# Nanobody substitutions at the interface with a Bifidobacterium CHAP domain-containing protein

The starting design was a 114-residue nanobody (VHH) that met its target, a CHAP domain-containing protein from Bifidobacterium catenulatum, with all three binding loops (CDRs) and part of its framework. Nothing here was measured: every structure and every effect on binding is a prediction.

Target sequence: MPGWGNAATWAGSAASAGYTVDGSPSAGSVIVFQPGVLGASAGYGHVAMVEEVRGDGSILISESNVLGLGVVSTREISASQLAAAGSGVRYIH

Starting nanobody: QVQLVESGGGLVQAGGSLRLSCAASGSISSLDPMGWYRQAPGKQRELVAAIIGERFKLYADSVKGRFTLSRDNAKNTVYLQMNSLKPEDTAVYYCNVEDDEPYWGQGTQVTVSS

Here is the predicted structure of the unmutated complex.
């Protein structure tokens, strides 16, 4: 199984293309999960859109096709989950 | 299992255009993110363009303004419109999707003559 081109490398690719990559969420940014972080695949990680950053430190994210083909779904990640993830999540702006 | 089929590559003169297509089929759970990488002989594979979610499009600096990525979710297909092609764009172009694991196409050759 090739490990190249996984979601975890997108933060690096974005930085090389001149996008800002950091640890601060904002609405409209892309959250990048390192492998195994917050339910992401142990082999390649995951990406999603940040829809909202809430005052309690939680974020609302949206994902395509998680529940079925062409379906967009949302889920919340709590402030405590984000703290536990630490540098295991990064954001592309 | 996801299968990716690229098409639309070929030989074109500098200043010309090509449109690449990547159609996904098989047991698909997610097509997010989806995009294109390229690899020229003797060089490392590099990101060209990707779509994340429904609306975030990321382009390599070298192709911004010349290449346009679009997606047709009904057909599970992404397209890369490549305009104002330069000899430096010569490479094998690979489609990539991050479904339950990463999948890659076999690649389509793009050759831009001066």
């Amino acid at each position: 199984m090739p490990g190249w081109g996984n979601a975890a490398t997108w933060a690096g690719s974005a930085a090389s293309a001149g996008y800002t990559v950091d640890g601060s969420p904002s609405a409209g940014s892309v959250i990048v999960f390192q492998p195994g972080v917050l339910g992401a695949s142990a082999g390649y990680g995951h990406v999603a859109m940040v829809e909202e950053v809430r005052g309690d430190g939680s974020i609302l994210i949206s994902e395509s096709n998680v529940l079925g083909l062409g379906v967009v779904s949302t889920r919340e990640i709590s402030a405590s989950q984000l703290a536990a993830a630490g540098s295991g999540v990064r954001y592309i702006h | 299992q996801v299968q990716l089929v690229e098409s639309g590559g070929g030989l074109v003169q500098a200043g010309g255009s090509l449109r690449l297509s990547c159609a996904a089929s098989g047991s698909i759970s997610s097509l997010d993110p989806m995009g294109w990488y390229r690899q020229a002989p003797g060089k490392q594979r590099e990101l060209v363009a990707a779509i994340i979610g429904e609306r975030f499009k990321l382009y390599a600096d070298s192709v911004k303004g010349r290449f346009t990525l679009s997606r047709d979710n009904a057909k599970n297909t992404v397209y890369l419109q490549m305009n104002s092609l330069k000899p430096e764009d010569t490479a094998v172009y690979y489609c990539n999707v991050e479904d339950d694991e990463p999948y890659w196409g076999q690649g389509t050759q793009v050759t831009v003559s001066s």

Residues are numbered sequentially along each chain, not by an antibody scheme. Binder Pro33, Ala50 and Ile52 gathered around target Trp10, while binder Phe56 and Leu58 covered a largely nonpolar patch around target Tyr19. CDR1 reached target Ser64, CDR3 lay against target Asn6 and Tyr44, and the framework met target Trp4. Each mutant was made from, and compared with, the best design so far, called the template.

## The surfaces around target Trp10 and Tyr19

For p.Arg55Met/p.Leu58Val/p.Asp100Gln, binding was expected to be weaker than the template's. Binder Arg55 had formed a salt bridge with target Glu51, Leu58 had rested on target Ala14 and Tyr19, and Asp100 had grazed target Tyr44. The mutant could not be placed reliably. The lost charge pair or valine's shorter reach may have contributed.

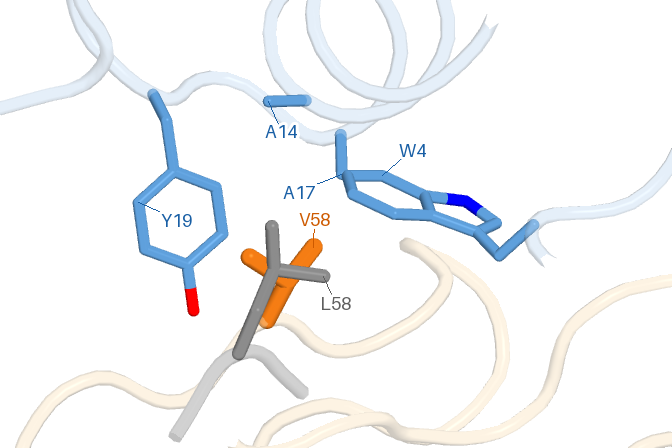
Binder p.Leu58Val near target Ala14, Ala17 and Tyr19, with the old side chain gray, the new one orange and target residues blue. These views use one predicted model apiece and draw its polar contacts as dashes; the description keeps to bonds found in a majority of the models.

Predicted affinity for p.Ser30Gly/p.Ile52Gly/p.Asp100Ser fell sharply. Binder Ser30 had hydrogen-bonded to the backbone of target Ser64, and Ile52 had lain against target Trp10 and Val30. No dependable complex emerged. Glycine removes the side chain and loosens the backbone, so both packing and loop shape may have suffered.

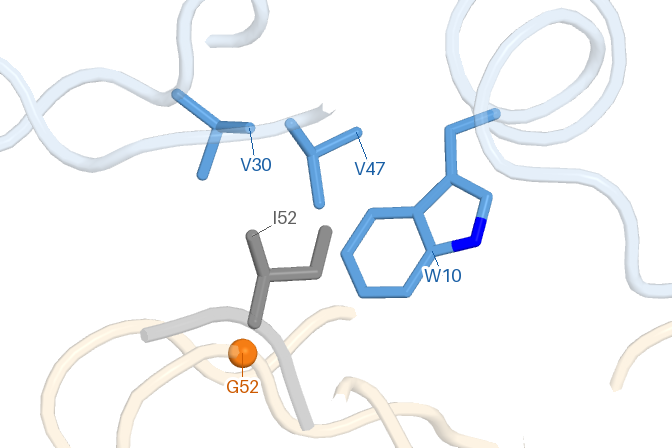
Binder p.Ile52Gly beside target Trp10, Val30 and Val47.

With p.Pro33Tyr/p.Asp100Phe, the nanobody was predicted to grip the target less well. Binder Pro33 had fitted against target Trp10 and Val47, whereas Asp100 had been peripheral. The mutant's position was uncertain, but a bulky tyrosine could plausibly crowd a site that accommodated the compact, rigid proline.

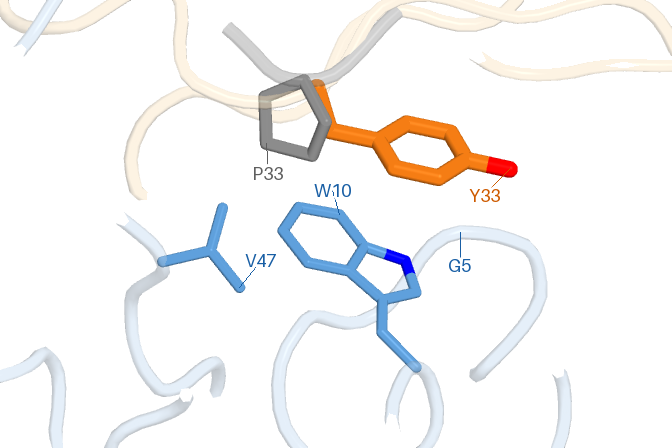
Binder p.Pro33Tyr beside target Gly5, Trp10 and Val47.

Modelled binding by p.Leu58Phe/p.Glu98Gln resembled that of the template, which was retained. Binder Phe58 kept target Tyr19 but exchanged Ala14 for Trp4. Binder Gln98 hydrogen-bonded to the target backbone at Ala7 and Gly45 instead of Asn6. The nanobody shifted, gaining a bond from its Tyr37 to target Gly5 and losing that from its Lys64 to target Ala17, so the changes apparently cancelled.

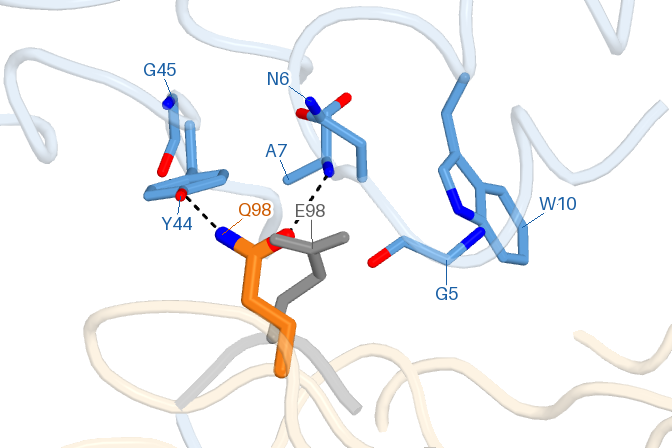
Binder p.Glu98Gln among target Asn6, Ala7, Tyr44 and Gly45.

For this binder, p.Ala50Leu/p.Ile52Arg was computed to hinder binding severely. Both original side chains had touched target Trp10, and the mutant had no trustworthy placement. Leucine may have been too large, or arginine's charge too costly to bury against a nonpolar surface.

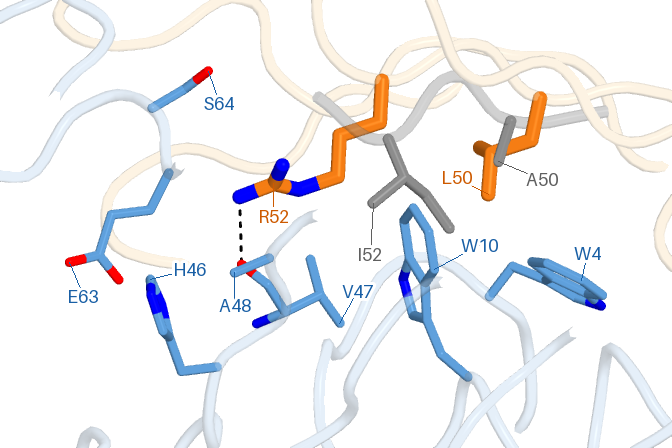
Binder p.Ala50Leu/p.Ile52Arg near target Trp10, Val47 and Ala48.

## CDR1 and CDR3 near target Ser64 and Asn65

For p.Asp32Ser/p.Glu98Leu, expected binding was on par with the template's, and neither substitution was adopted. Binder Asp32 had leaned on target Ser64, whereas Ser32 only brushed Ser64 and Asn65, and binder Ser29 gained a hydrogen bond to target Ser64. Binder Leu98 replaced a hydrogen bond to the backbone of target Asn6 with packing against Asn6 and Ala7, seemingly an even trade overall.

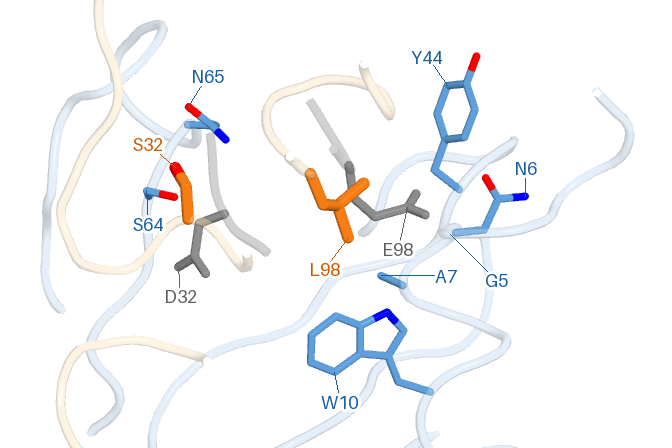
Binder p.Asp32Ser/p.Glu98Leu with target Asn6, Ala7, Ser64 and Asn65.

Predicted affinity for p.Ser30Asn/p.Leu31Met/p.Glu98Asp stayed about the same, leaving the template in place. Binder Asn30 hydrogen-bonded to target His46 instead of Ser64, and Met31 settled against target Asn65, which leucine had only skimmed. Binder Asp98 bonded to target Trp10 instead of Asn6. Framework packing against target Trp4 was lost, perhaps offsetting any benefit.

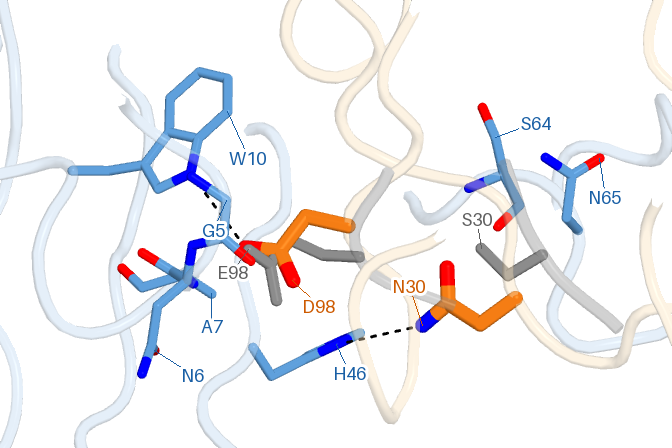
Binder p.Ser30Asn/p.Glu98Asp with target Asn6, Trp10, His46 and Ser64.

With p.Asp32Ser/p.Asp99Leu, the nanobody was predicted to hold the target more tightly, and this mutant became the template. Binder Ser32 now hydrogen-bonded to target Ser64 and Asn65, and Leu99 met target Asn65 where aspartate had made no lasting contact. Binder Ser27 and Ser29 gained bonds to target Gly70 and Ser64, respectively, while the salt bridge to target Glu51 proved dispensable. Removing two carboxylates may have let the loops settle against this uncharged stretch. Ser32 had brought no net gain alongside Leu98, which suggested that Leu99 or the pairing mattered.

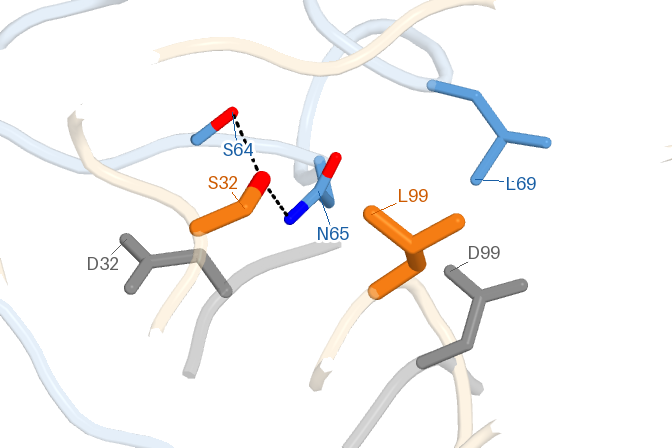
Binder p.Asp32Ser/p.Asp99Leu beside target Ser64, Asn65 and Leu69.

Computed binding by p.Ser29Met/p.Ser32His/p.Phe56Gln trailed far behind that of the new template. Both binder serines had hydrogen-bonded to target Ser64, and Phe56 had covered target Val30, Ile92 and His93. No reliable arrangement was found. Crowding at the serine sites and loss of the aromatic ring were both plausible causes.

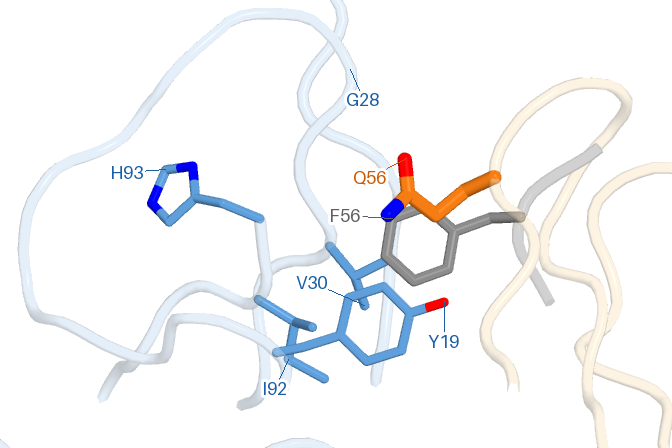
Binder p.Phe56Gln near target Val30, Ile92 and His93.

In the model, p.Leu31Asp/p.Glu98Gly hindered binding. Binder Leu31 had spanned target Ser62, Glu63 and Val72, but Asp31 kept only Val72. Binder Gly98 lost the backbone hydrogen bond to target Asn65. The nanobody shifted, and despite some new packing, its Ser27 and Ser29 lost their hydrogen bonds. Repulsion from target Glu63 or a more flexible CDR3 could have been responsible.

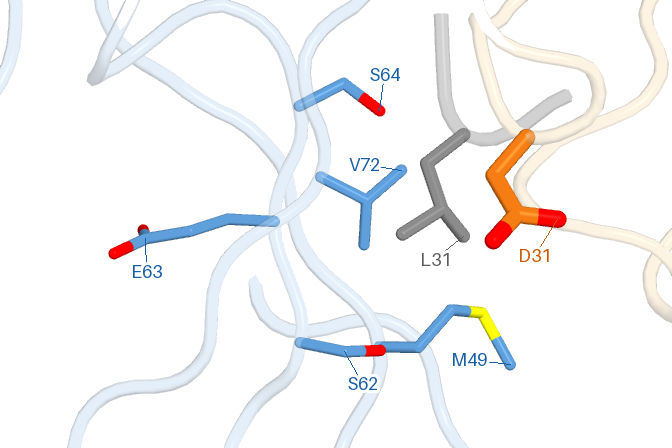
Binder p.Leu31Asp beside target Ser62, Glu63 and Val72.

## CDR3 between target Gly5 and Leu69

For p.Asn96Gln/p.Asp100Gly, binding was expected to match that of the template, which was kept. The longer binder Gln96 reached the backbone of target Gly5 with a hydrogen bond. Binder Gly100 gave up contact with target Leu69, and Leu99 left target Asn65, possibly balancing that gain.

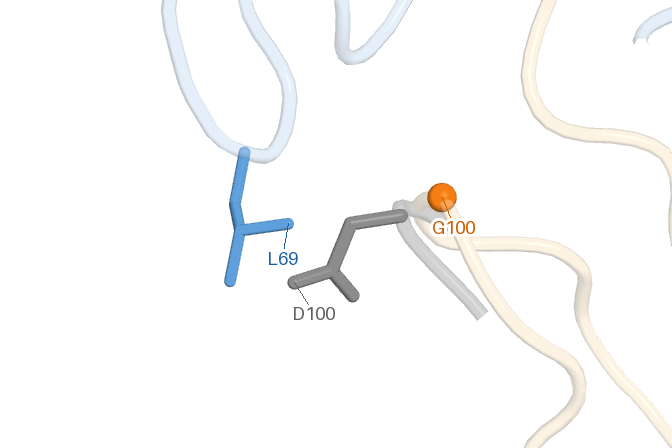
Binder p.Asp100Gly beside target Leu69.

Predicted affinity for p.Glu98Thr/p.Leu99His was essentially unchanged, and the template stood. Binder Thr98 exchanged the backbone bond to target Asn65 for hydrogen bonds to target Gly5 and Trp10. Binder His99 bonded to target Asn65 and touched Leu69, while binder Ser27 lost its bond to target Gly70. The new polar contacts may only have repaid the cost of displacing water.

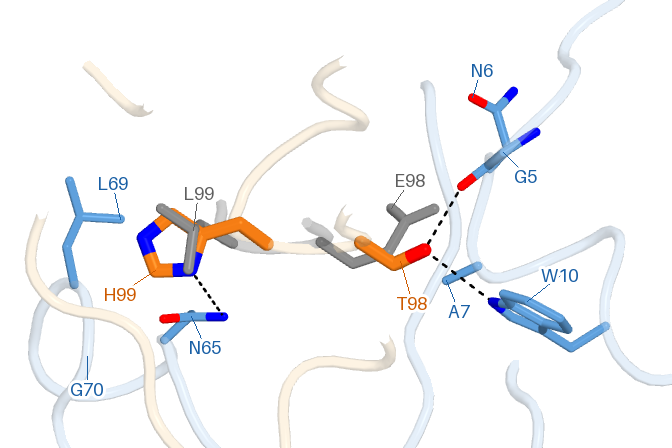
Binder p.Glu98Thr/p.Leu99His with target Gly5, Trp10, Asn65 and Leu69.

With p.Glu98Ile/p.Asp100Ile, the modelled grip became far stronger, and both substitutions entered the template. Binder Ile98 traded the backbone bond to target Asn65 for nonpolar contact with target Ala7 and Trp10, while Ile100 lay against target Leu69, as aspartate had. Binder Phe56 also gained target Met49, and Pro102 gained target Asn6. Branched hydrocarbons probably suited these surfaces better than carboxylates, which are costly to bury. Neither substitution was isolated, however, and the neutral Leu98 mutant of the earlier template suggested that hydrophobicity at that position was not sufficient.

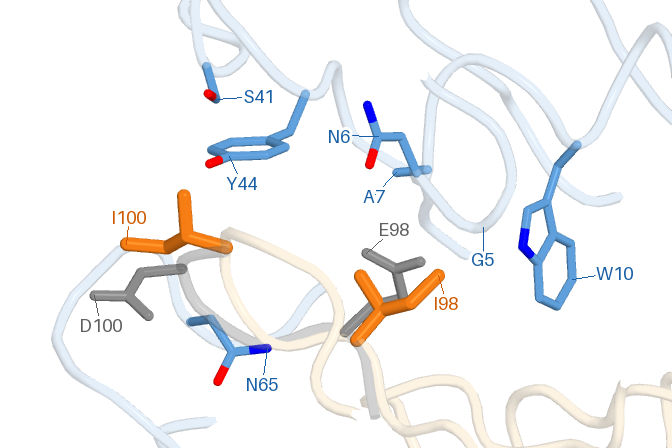
Binder p.Glu98Ile/p.Asp100Ile near target Ala7, Trp10, Tyr44 and Asn65.

## The surfaces around target Met49, Val72 and Tyr44

Predicted binding by p.Leu31Phe/p.Tyr59Glu/p.Leu99Met fell far short of the template's. Binder Phe31 still touched target Met49, Ser62, Glu63 and Val72, Glu59 kept the backbone bond to target Tyr19, and Met99 retained target Asn65 and Leu69. Elsewhere, hydrogen bonds were gained, while binder Leu58 and Lys64 lost packing against target Ile92 and Tyr19, respectively. These modest changes did not explain so large a decline.

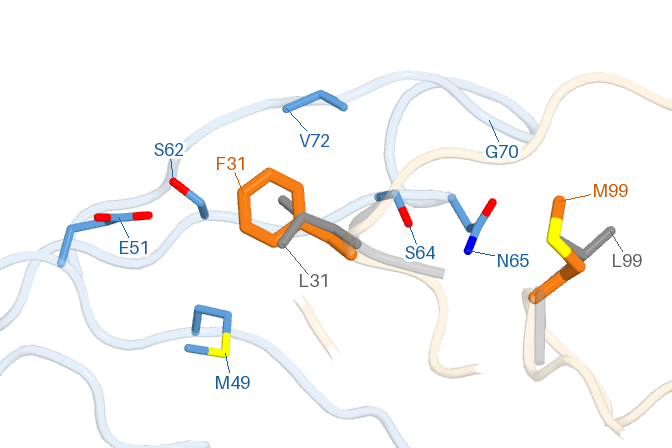
Binder p.Leu31Phe/p.Leu99Met with target Met49, Ser62, Asn65 and Val72.

For this nanobody, p.Ile52Met/p.Pro102Tyr was computed to impair binding greatly. Binder Met52 kept target Trp10, Val47 and Ala48 but exchanged Met49 for Val30. Binder Leu31 and Phe56 also lost target Met49, although Tyr102 added hydrogen bonds to the target backbone from Gly5 to Ala7. Disturbed core packing or the loss of proline's rigidity may have outweighed those bonds.

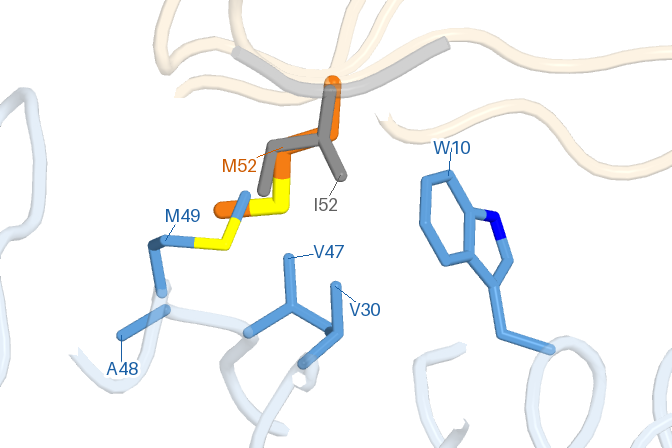
Binder p.Ile52Met among target Trp10, Val30, Val47, Ala48 and Met49.

For p.Ser30Tyr/p.Lys57Thr/p.Glu101Arg, binding was expected to be stronger than the template's, and all three substitutions were kept. Binder Tyr30 reached target Val72, whereas Ser30 had no persistent partner in this template. Binder Thr57 remained at the fringe of target Tyr19, and Arg101 lay against target Tyr44, as glutamate had. The added packing could have helped, as could a cation near the aromatic ring, but the contributions were not separated.

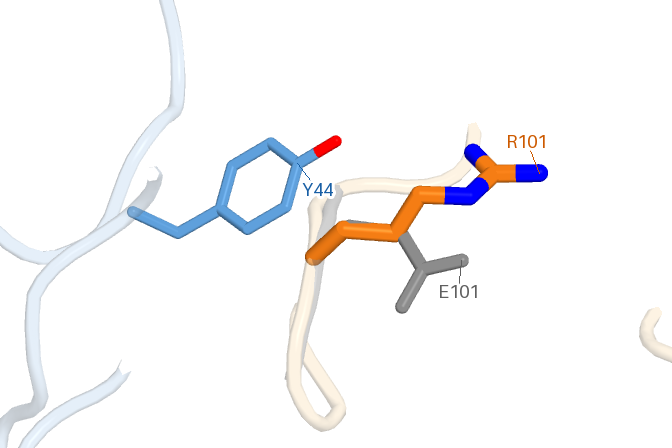
Binder p.Glu101Arg beside target Tyr44.

## The whole interface

The best design carried p.Ser30Tyr/p.Asp32Ser/p.Lys57Thr/p.Glu98Ile/p.Asp99Leu/p.Asp100Ile/p.Glu101Arg. It was predicted to bind far better than the starting nanobody, and its interface was modelled with confidence.

Final nanobody: QVQLVESGGGLVQAGGSLRLSCAASGSISYLSPMGWYRQAPGKQRELVAAIIGERFTLYADSVKGRFTLSRDNAKNTVYLQMNSLKPEDTAVYYCNVILIRPYWGQGTQVTVSS

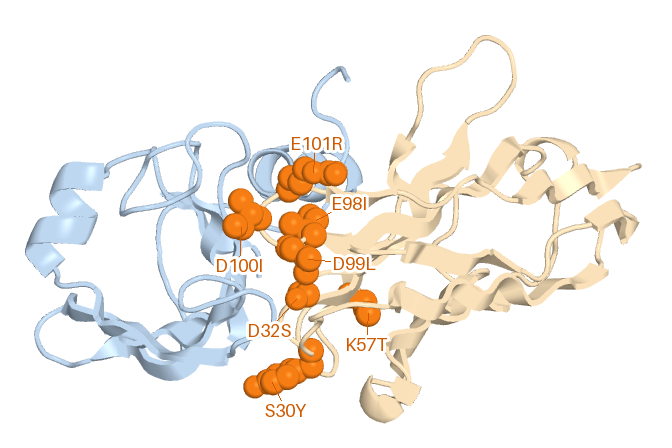
The final complex, with the target pale blue, the binder pale orange and side chains that differ from the start shown as orange spheres.

The predictions favored a closely fitted nonpolar core. Binder Pro33, Ala50, Ile52 and Ile98 surrounded target Trp10 with compact or branched side chains. The aromatic binder Phe56 covered target Val30, Met49, Ile92 and His93, Leu58 met target Ala14 and Tyr19, and Leu31 lay against target Met49 and Val72. Small polar residues suited the adjoining surface, where binder Ser29 and Ser32 hydrogen-bonded to target Ser64 and Asn65. At the edges, the favored combination placed aliphatic binder Leu99 and Ile100 against target Leu69, Tyr30 against target Val72, and Arg101 and Pro102 against target Tyr44.

The predictions argued against keeping an acidic run in CDR3, introducing glycine or charge into the core, and enlarging side chains that already fitted. Extra hydrogen bonds did not reliably improve predicted binding. Because every mutant combined substitutions, these preferences are inferences, but together they favored preserving the core and replacing acidic loop residues with mostly nonpolar ones.